Student: How does a binder grip a site where exposed greasy side chains sit among charged groups and bare loop backbone? The target is glutamate-ammonia-ligase adenylyltransferase from Thalassolituus, possibly just one domain of it.

The target sequence is MDKFTRNYLIVLSSLLLIGLVWYFYESPEVAKLNSALSNNAEVAAYPYRFRVFKVENGVATMGTPRSPAFAASQALVLLFPELKGVPVGAPEMFAAQQRMAEIQSKAGSIVMGFDAVSSVKWQLDEGWLRSNGVNPELL

The starting binder, a 92-residue minibinder, is SFKKLLKEIEKLEKELEKQIEKLEKLAEKMEKKGGNPMKLEFLIDYFKDFLKSVAKEVKKIIKNPSDDSNKELKKIIDSLEFMINKAKKLLD

Computed backbone of the complex, before any changes:
């Protein structure tokens, strides 16, 4: 292998490694926020992992398993399979929804407690939906 | 009996709508006072979603009545009464 081919492969491999590091890199700010969420016992124990995806201009984008297009009751059946077939108005469905609202609100409040965060933007967690067999493009 | 149950459901839907309006005003008041209405707003959204599901289920029952229709309507009434009670407790 000649010098030009070897040097080209070294440069290309280095750029690929730099790109992979950048692609998987979580900013220290986002890592700090997600560490705070993981350190709260109630938030960490909830089956859906509320987490920060990014922080831009003081706005923290956080994941949620619910949206206007994917109701909390549908998300709850994915999180708690024992709720399958339970009517939306049943006491156990309401209690589960109330708990999800409480945990999501607590997660938002934890993140809002940081000086770097002025607001939270809730985004439907499409990756989580796909991992549960829901195609978010069909919503 | 079927018609009577439908009238009761309509009455309870309107009652829950009234409670939702009161909760929305409470959330606005909390926000004006510098409070955080986030949990209350999530619960308001759930009550609204529940009302939509009731309307869809009632429409389905009317379109395709069965021997179990009255039983299903009574379950909807029980759920509406439960939800109205929960909404009123949030206003306390």
């Amino acid at each position: 292998m000649d010098k030009f081919t070897r040097n080209y492969l070294i440069v290309l491999s280095s750029l690929l490694l730099i790109g992979l590091v950048w692609y998987f890199y979580e900013s220290p700010e986002v890592a700090k926020l997600n560490s705070a969420l993981s350190n709260n016992a109630e938030v960490a124990a909830y089956p859906y992992r509320f987490r920060v995806f990014k922080v831009e201009n003081g706005v923290a984008t956080m994941g949620t398993p619910r949206s206007p297009a994917f109701a909390a009751s549908q998300a709850l059946v994915l999180l708690f399979p024992e709720l399958k077939g339970v009517p939306v108005g049943a006491p156990e469905m309401f209690a589960a929804q109330q708990r999800m609202a409480e945990i999501q609100s607590k997660a938002g409040s934890i993140v809002m407690g940081f000086d770097a965060v002025s607001s939270v933007k809730w985004q439907l967690d499409e990756g989580w939906l796909r991992s549960n067999g829901v195609n978010p493009e069909l919503l | 009996s079927f018609k009577k149950l439908l009238k009761e459901i309509e009455k309870l839907e309107k009652e829950l709508e009234k409670q939702i309006e009161k909760l929305e005003k409470l959330a606005e008041k909390m926000e004006k006072k510098g409070g955080n209405p986030m949990k209350l707003e999530f619960l308001i959204d759930y009550f609204k979603d529940f009302l939509k599901s009731v309307a869809k289920e009632v429409k389905k029952i009317i379109k395709n009545p069965s021997d179990d229709s009255n039983k299903e309507l009574k379950k909807i009434i029980d759920s509406l009464e439960f939800m109205i009670n929960k909404a009123k407790k949030l206003l306390d």

Tutor: It has to cover the nonpolar surface without stranding polar groups away from water. Here the binder's second and third helices lie against target Phe94, the loop at Val88 and Gly89, and a helical stretch running to Ser105. All the structures and effects we discuss are model predictions, untested by experiment. Each step mutates the template, the best binder so far.

Student: What does Lys56 to Ala do?

Tutor: Predicted affinity is about the same. Neither side chain at this second-helix position touches the target steadily. Binder Asn36 gains a hydrogen bond to target Ser109, but the template stays.

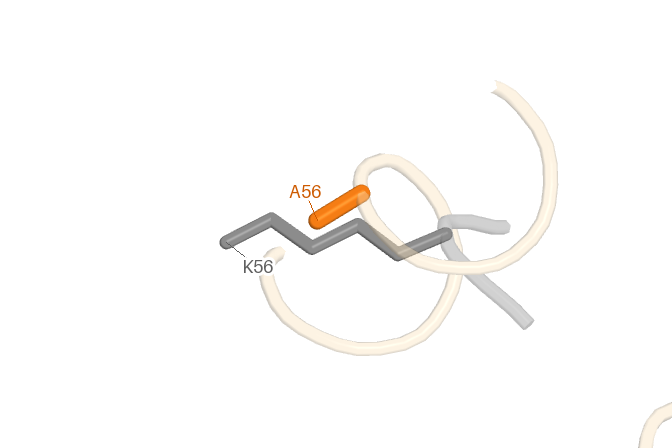
Lys56 to Ala, with no target residue near enough to draw; close-ups show old side chains in gray, new ones in orange and target residues in blue. In every panel, a dashed line is a polar contact in that particular model; only those that persist from model to model count as bonds in the text.

Student: And Phe50 to His, on the same helix?

Tutor: The calculation disfavors it. Phenylalanine rests on target Val88 and Gly89, whereas histidine only grazes them. A smaller, more polar ring probably covers this patch poorly, so Phe50 stays.

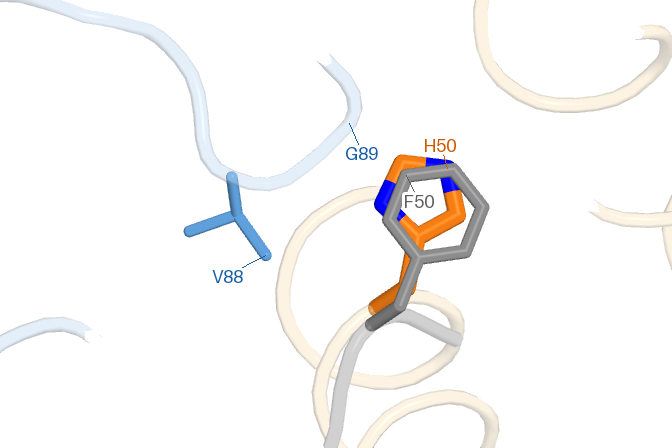
Phe50 to His beside target Val88 and Gly89.

Student: What about Asp45 to Glu, Tyr46 to Lys, Phe47 to Leu and Phe50 to Leu together?

Tutor: Predicted affinity is far lower, and the binder has no reliable placement. In the template, Asp45 forms a salt bridge with target Arg66, Tyr46 hydrogen-bonds to the target's Val88 backbone, and the three rings cover target Val88, Gly89 and Phe94. Removing so much aromatic surface may be the cause, but no single mutation can be blamed. None is kept.

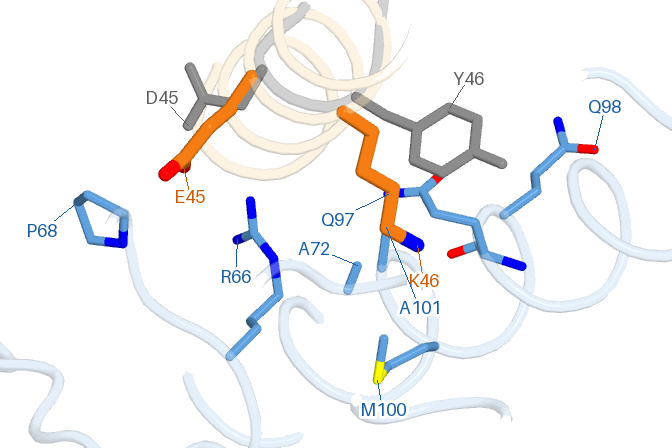
Tyr46 to Lys and Asp45 to Glu, laid onto the earlier design's pose, near target Arg66, Ala72 and Gln97.

Student: On the third helix, how does Phe82 to Tyr fare?

Tutor: The calculation is indifferent. Both rings lie against target Pro91 and Phe94, so the hydroxyl seems tolerated. The salt bridge from binder Asp45 disappears, and the template is unchanged.

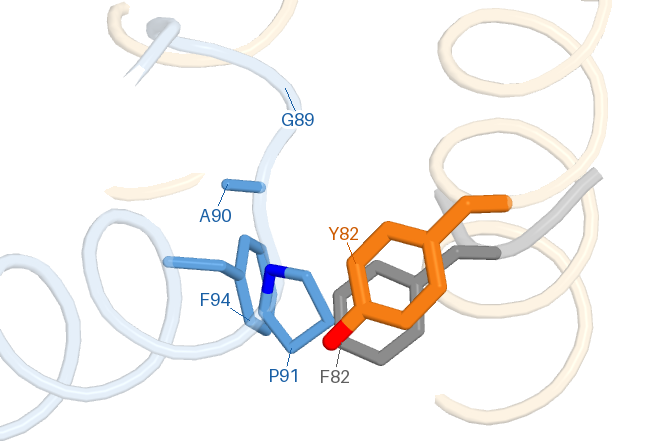
Phe82 to Tyr beside target Pro91 and Phe94.

Student: Ser53 to Arg, on the second helix?

Tutor: It is predicted to strengthen binding greatly. Serine hardly reaches target Val88, while arginine lies against it and hydrogen-bonds to target Ser73. Its long stalk and polar tip plausibly suit this mixed surface. Binder Asn36 also bonds to target Ser109. This becomes the template.

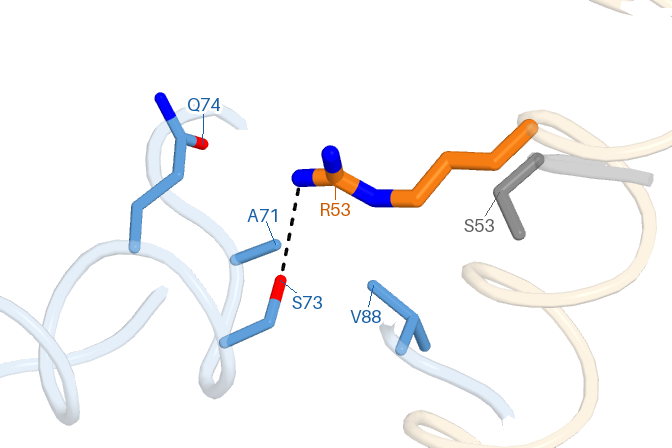
Ser53 to Arg near target Ser73 and Val88.

Student: What happens with Met83 to Phe?

Tutor: The calculation strongly disfavors it. The third-helix ring keeps methionine's contact with target Phe94 and adds Gly89, but binder Tyr46 loses target Val88 and binder Lys39 loses target Ala101. In this template, the bulk may disturb packing elsewhere. Met83 stays.

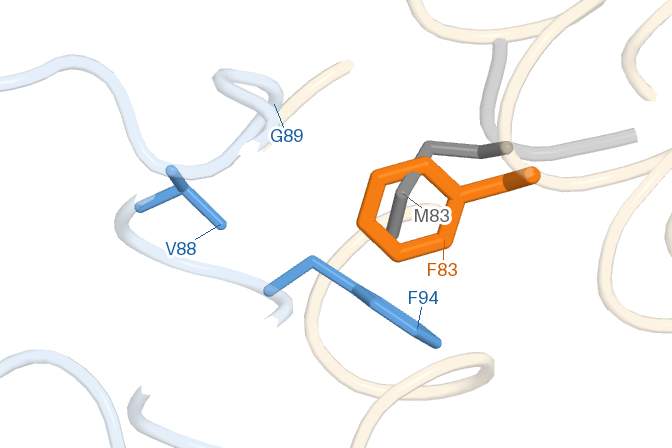
Met83 to Phe near target Val88, Gly89 and Phe94.

Student: And Met38 to Arg, near the start of the second helix?

Tutor: Predicted affinity falls sharply. Methionine nestles against target Ser105, Gly108 and Trp122, while arginine just brushes Ser105. A charged group probably fits this sheltered spot badly, and we keep Met38.

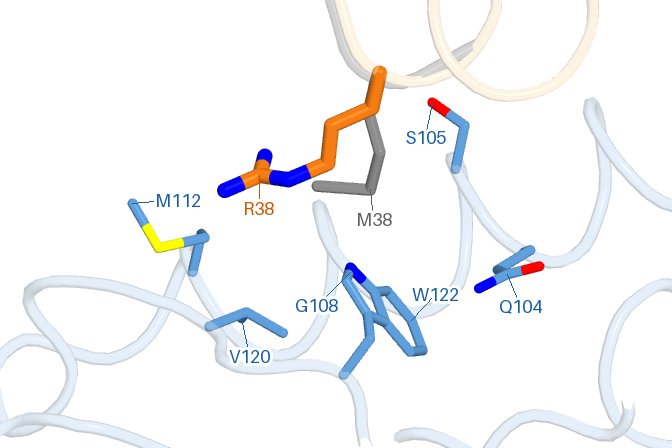
Met38 to Arg near target Ser105, Gly108 and Trp122.

Student: Arg53 to Glu?

Tutor: That is predicted to weaken binding. Glutamate loses the hydrogen bond to target Ser73 and most contact with Val88. Shorter reach or reversed charge could be responsible. Arg53 stays.

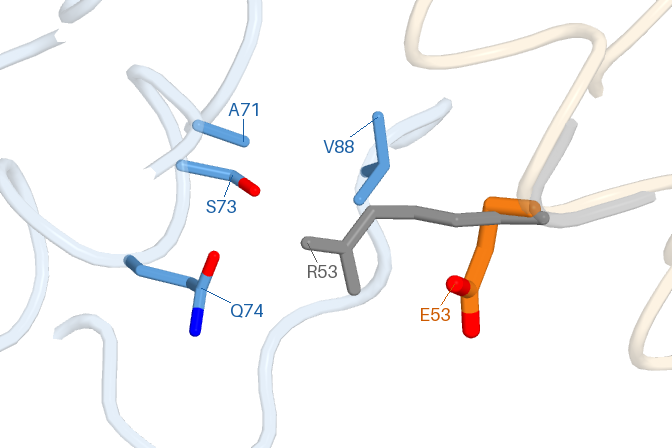
Arg53 to Glu near target Ser73 and Val88.

Student: One helical turn away, what about Asp49 to Glu?

Tutor: The calculation favors it. Aspartate only skims target Ala71, Ser73 and Val88. Glutamate settles on Ala71 and hydrogen-bonds to Ser73 and to the backbone of target Ala72 and Ser73. The charge is the same, so the extra reach is the likely benefit. Glu49 joins the template.

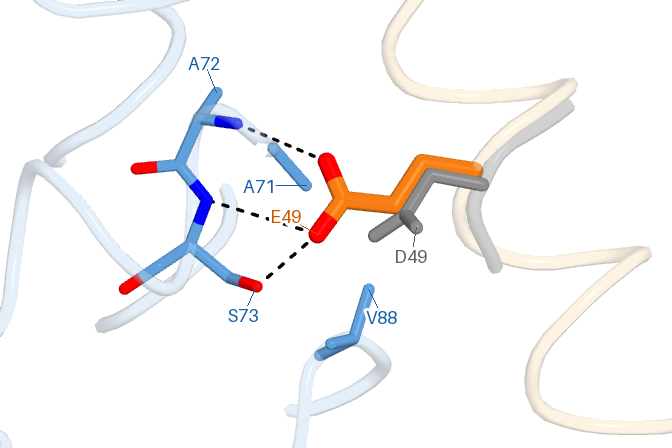
Asp49 to Glu beside target Ala71, Ala72 and Ser73.

Student: How about Phe42 to Met, also on the second helix?

Tutor: Predicted affinity barely moves. Both touch target Ala101 and Gln104. Methionine trades target Trp122 for packing on Arg66 and Met100, and its backbone hydrogen bond shifts from target Arg66 to Gln97. These exchanges may balance out. The template stands.

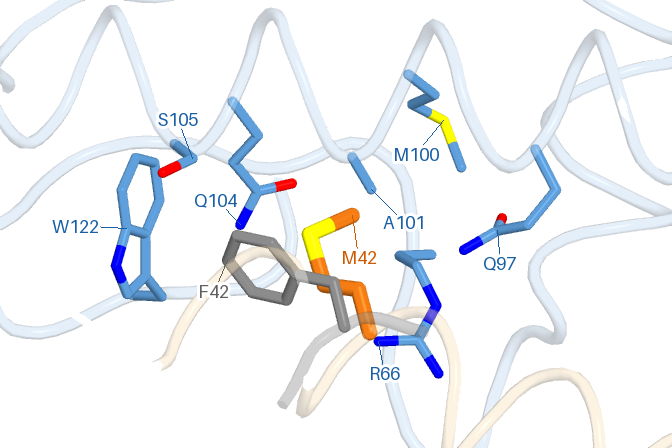
Phe42 to Met among target Arg66, Met100, Ala101 and Gln104.

Student: And nearby, Lys39 to Ala?

Tutor: It is neither favored nor disfavored by the calculation. A salt bridge to target Glu102 gives way to a backbone hydrogen bond with Ser105. The bridge seems dispensable, perhaps because water competes for it. The mutation is not kept.

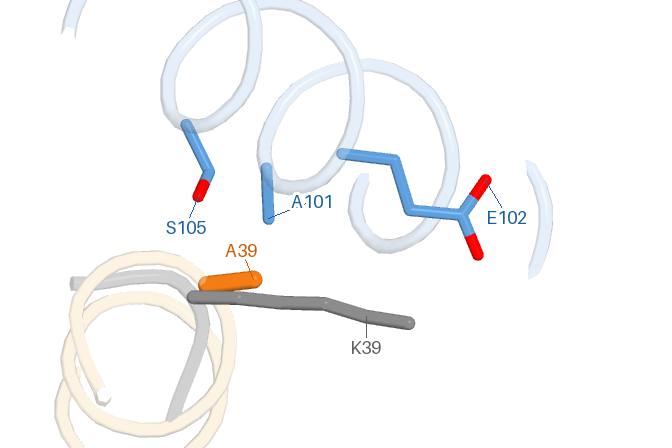
Lys39 to Ala near target Glu102 and Ser105.

Student: Suppose we combine Lys39 to Glu, Phe42 to Met, Leu43 to Ala and Phe47 to Met?

Tutor: Predicted affinity is higher, and all four enter the template. Glu39 touches target Ala101, Glu102 and Ser105, despite replacing the Glu102 salt bridge with like charges side by side. Met42 packs against target Arg66 and Met100, Ala43 gives up leucine's contacts with target Gln98 and Ala101, and Met47 still meets target Phe94. Binder Met38 and Tyr46 also pick up target Gln104 and Met93, respectively. Smaller or more flexible side chains may help the helix settle, but none earns individual credit.

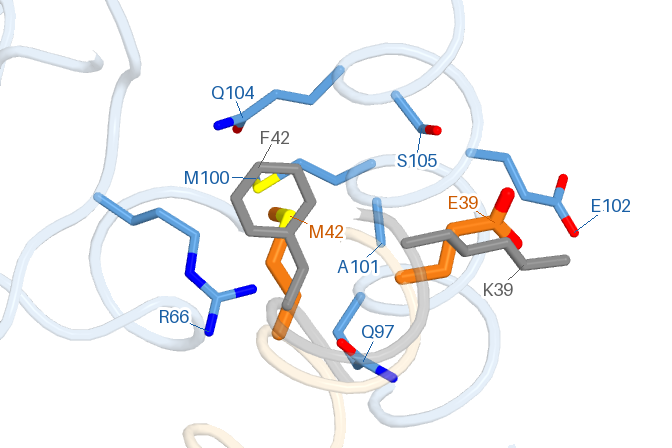
Phe42 to Met and Lys39 to Glu near target Arg66, Met100, Ala101 and Glu102.

Student: What does Phe50 to Leu do alone?

Tutor: It leaves predicted affinity much as it was. Leucine still covers target Val88 and Gly89, though binder Met47 loses target Phe94. Considering histidine's result, nonpolar character seems to matter more than a ring. The template keeps Phe50.

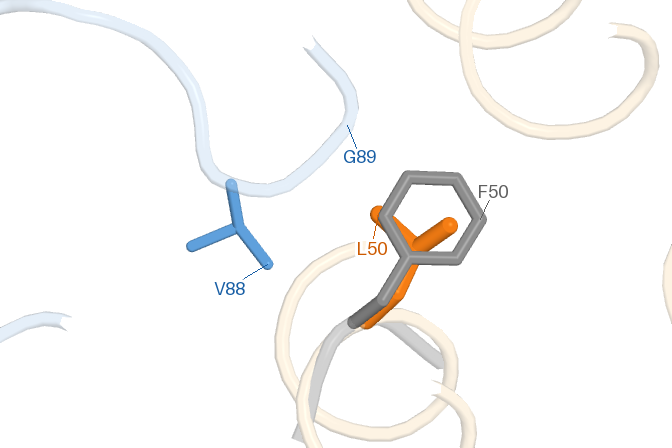
Phe50 to Leu beside target Val88 and Gly89.

Student: Then Glu39 to Lys, Ile62 to Lys, Asp78 to Lys and Phe82 to His?

Tutor: The set is predicted to weaken binding and is dropped. Lys39 loses target Ser105, and His82 keeps target Pro91 but loses Phe94. Binder positions 62 and 78 have no lasting target contact before or after. Uncovering Phe94 is a plausible cost, though the mutations cannot be separated.

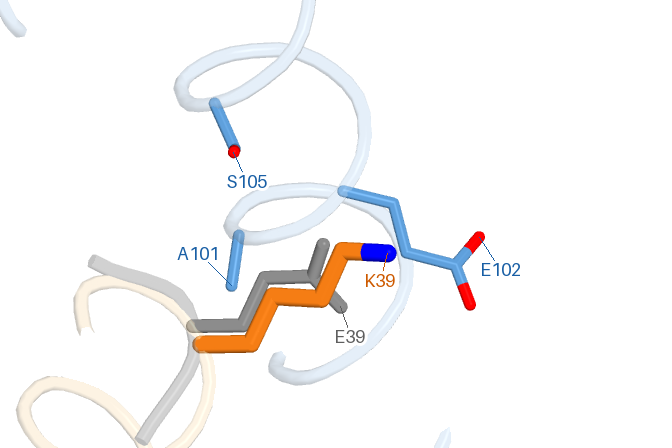
Glu39 to Lys near target Ala101, Glu102 and Ser105.

Student: Ser79 to Gly, on the third helix?

Tutor: The calculation shows no real preference. Contact with target Gly89 fades, and binder Met42 loses target Met100, suggesting that neither contact is critical. Ser79 remains.

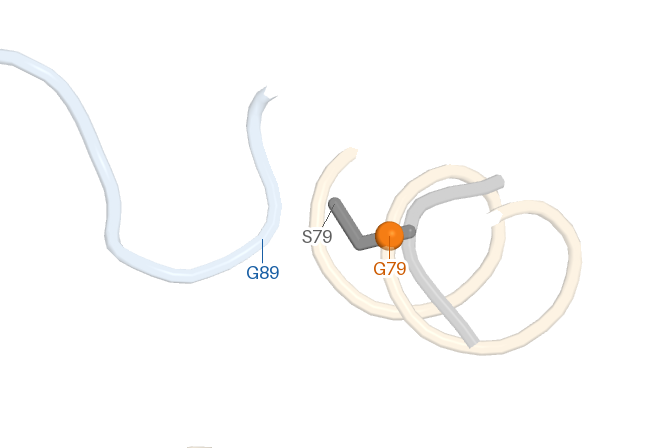
Ser79 to Gly beside target Gly89.

Student: What of Glu39 to Lys, Met42 to Leu, Phe50 to Glu and Lys86 to Ile?

Tutor: Together they are strongly disfavored by the calculation, so the template stands. Lys39 shifts toward target Gln98, and Leu42 loses target Met100 and Gln104. Glu50 hydrogen-bonds to the target's Gly89 backbone but abandons Val88, while Ile86 touches target Phe94 as lysine does. Putting charge on the Val88 patch is one suspect among several.

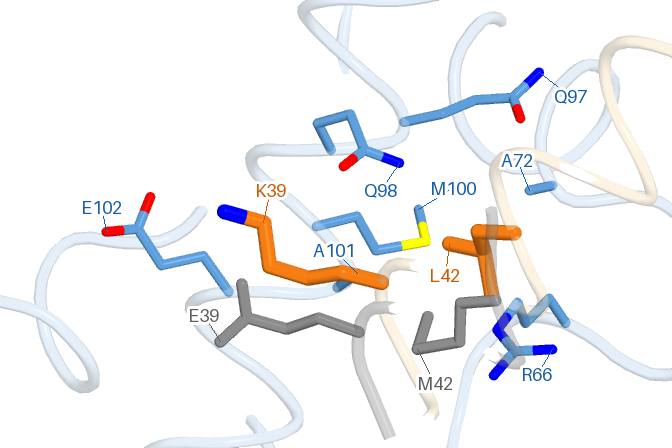
Met42 to Leu and Glu39 to Lys near target Arg66, Gln98, Met100 and Ala101.

Student: And Glu39 to Tyr?

Tutor: Predicted affinity holds about level. Tyrosine removes the like-charge pairing with target Glu102 and hydrogen-bonds to Gln98, but loses Ser105. This position appears permissive, and Glu39 stays.

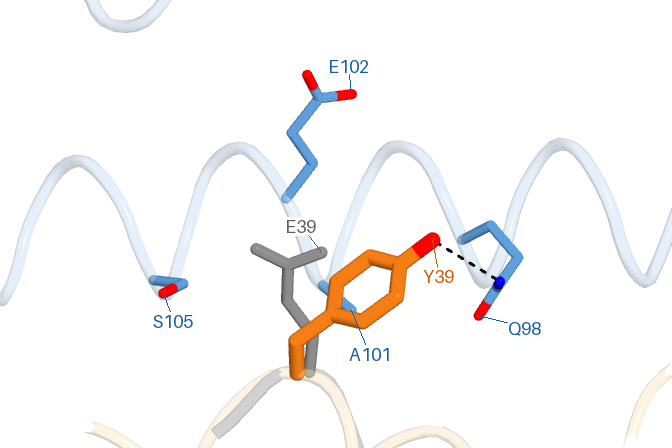
Glu39 to Tyr near target Gln98, Ala101 and Glu102.

Student: How does Met83 to Phe fare on the current template?

Tutor: This time it makes little predicted difference and is not adopted. The ring again touches target Gly89 and Phe94, but binder Tyr46 now keeps target Val88. The intervening mutations may have made room, though the contacts do not establish that.

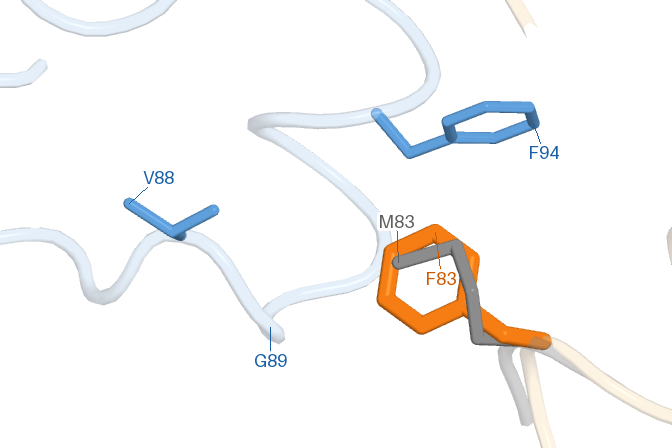
Met83 to Phe beside target Gly89 and Phe94.

Student: What about Glu49 to Leu?

Tutor: It is predicted neither to strengthen nor to weaken binding. Leucine loses the hydrogen bond to target Ser73 but still rests on Ala71 and Val88. Filling this space may count as much as bonding there. Glu49 remains.

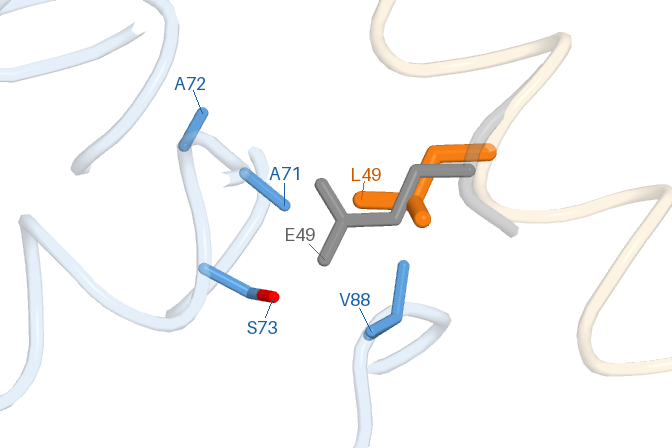
Glu49 to Leu near target Ala71, Ser73 and Val88.

Student: Which design comes out best overall?

Tutor: The template from step 12, carrying Glu39, Met42, Ala43, Met47, Glu49 and Arg53. Its modelled interface is confident, and its predicted affinity is far higher than the starting binder's.

Its sequence is SFKKLLKEIEKLEKELEKQIEKLEKLAEKMEKKGGNPMELEMAIDYMKEFLKRVAKEVKKIIKNPSDDSNKELKKIIDSLEFMINKAKKLLD

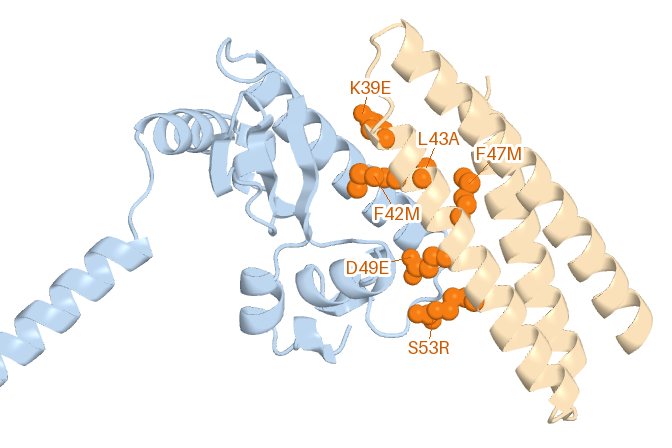
The final complex, with the target pale blue, the binder pale orange and side chains that differ from the start as orange spheres.

Student: So what does this target want from a binder?

Tutor: The predictions favor broad nonpolar coverage with long side chains at its edge. Binder Met38 sits against target Trp122, and Met or Phe at binder position 42 covers target Ala101 and Gln104. Binder Tyr46, never mutated alone, spans target Val88 and Phe94 and bonds to the loop backbone. Binder Met47, Met83, Lys86 and Phe or Tyr at 82 surround target Phe94.

Along the target's Val88 patch, the predictions favor Phe or Leu at binder position 50, Glu or Leu at 49, and Arg at 53, although that arginine retains only its Val88 contact in the final model. Binder positions 39, 56 and 79 look tolerant. The calculation argues against Arg at 38, His at 50, Glu at 53 and replacing the central aromatic cluster wholesale, while Phe at 83 is a risk that depends on the rest of the binder.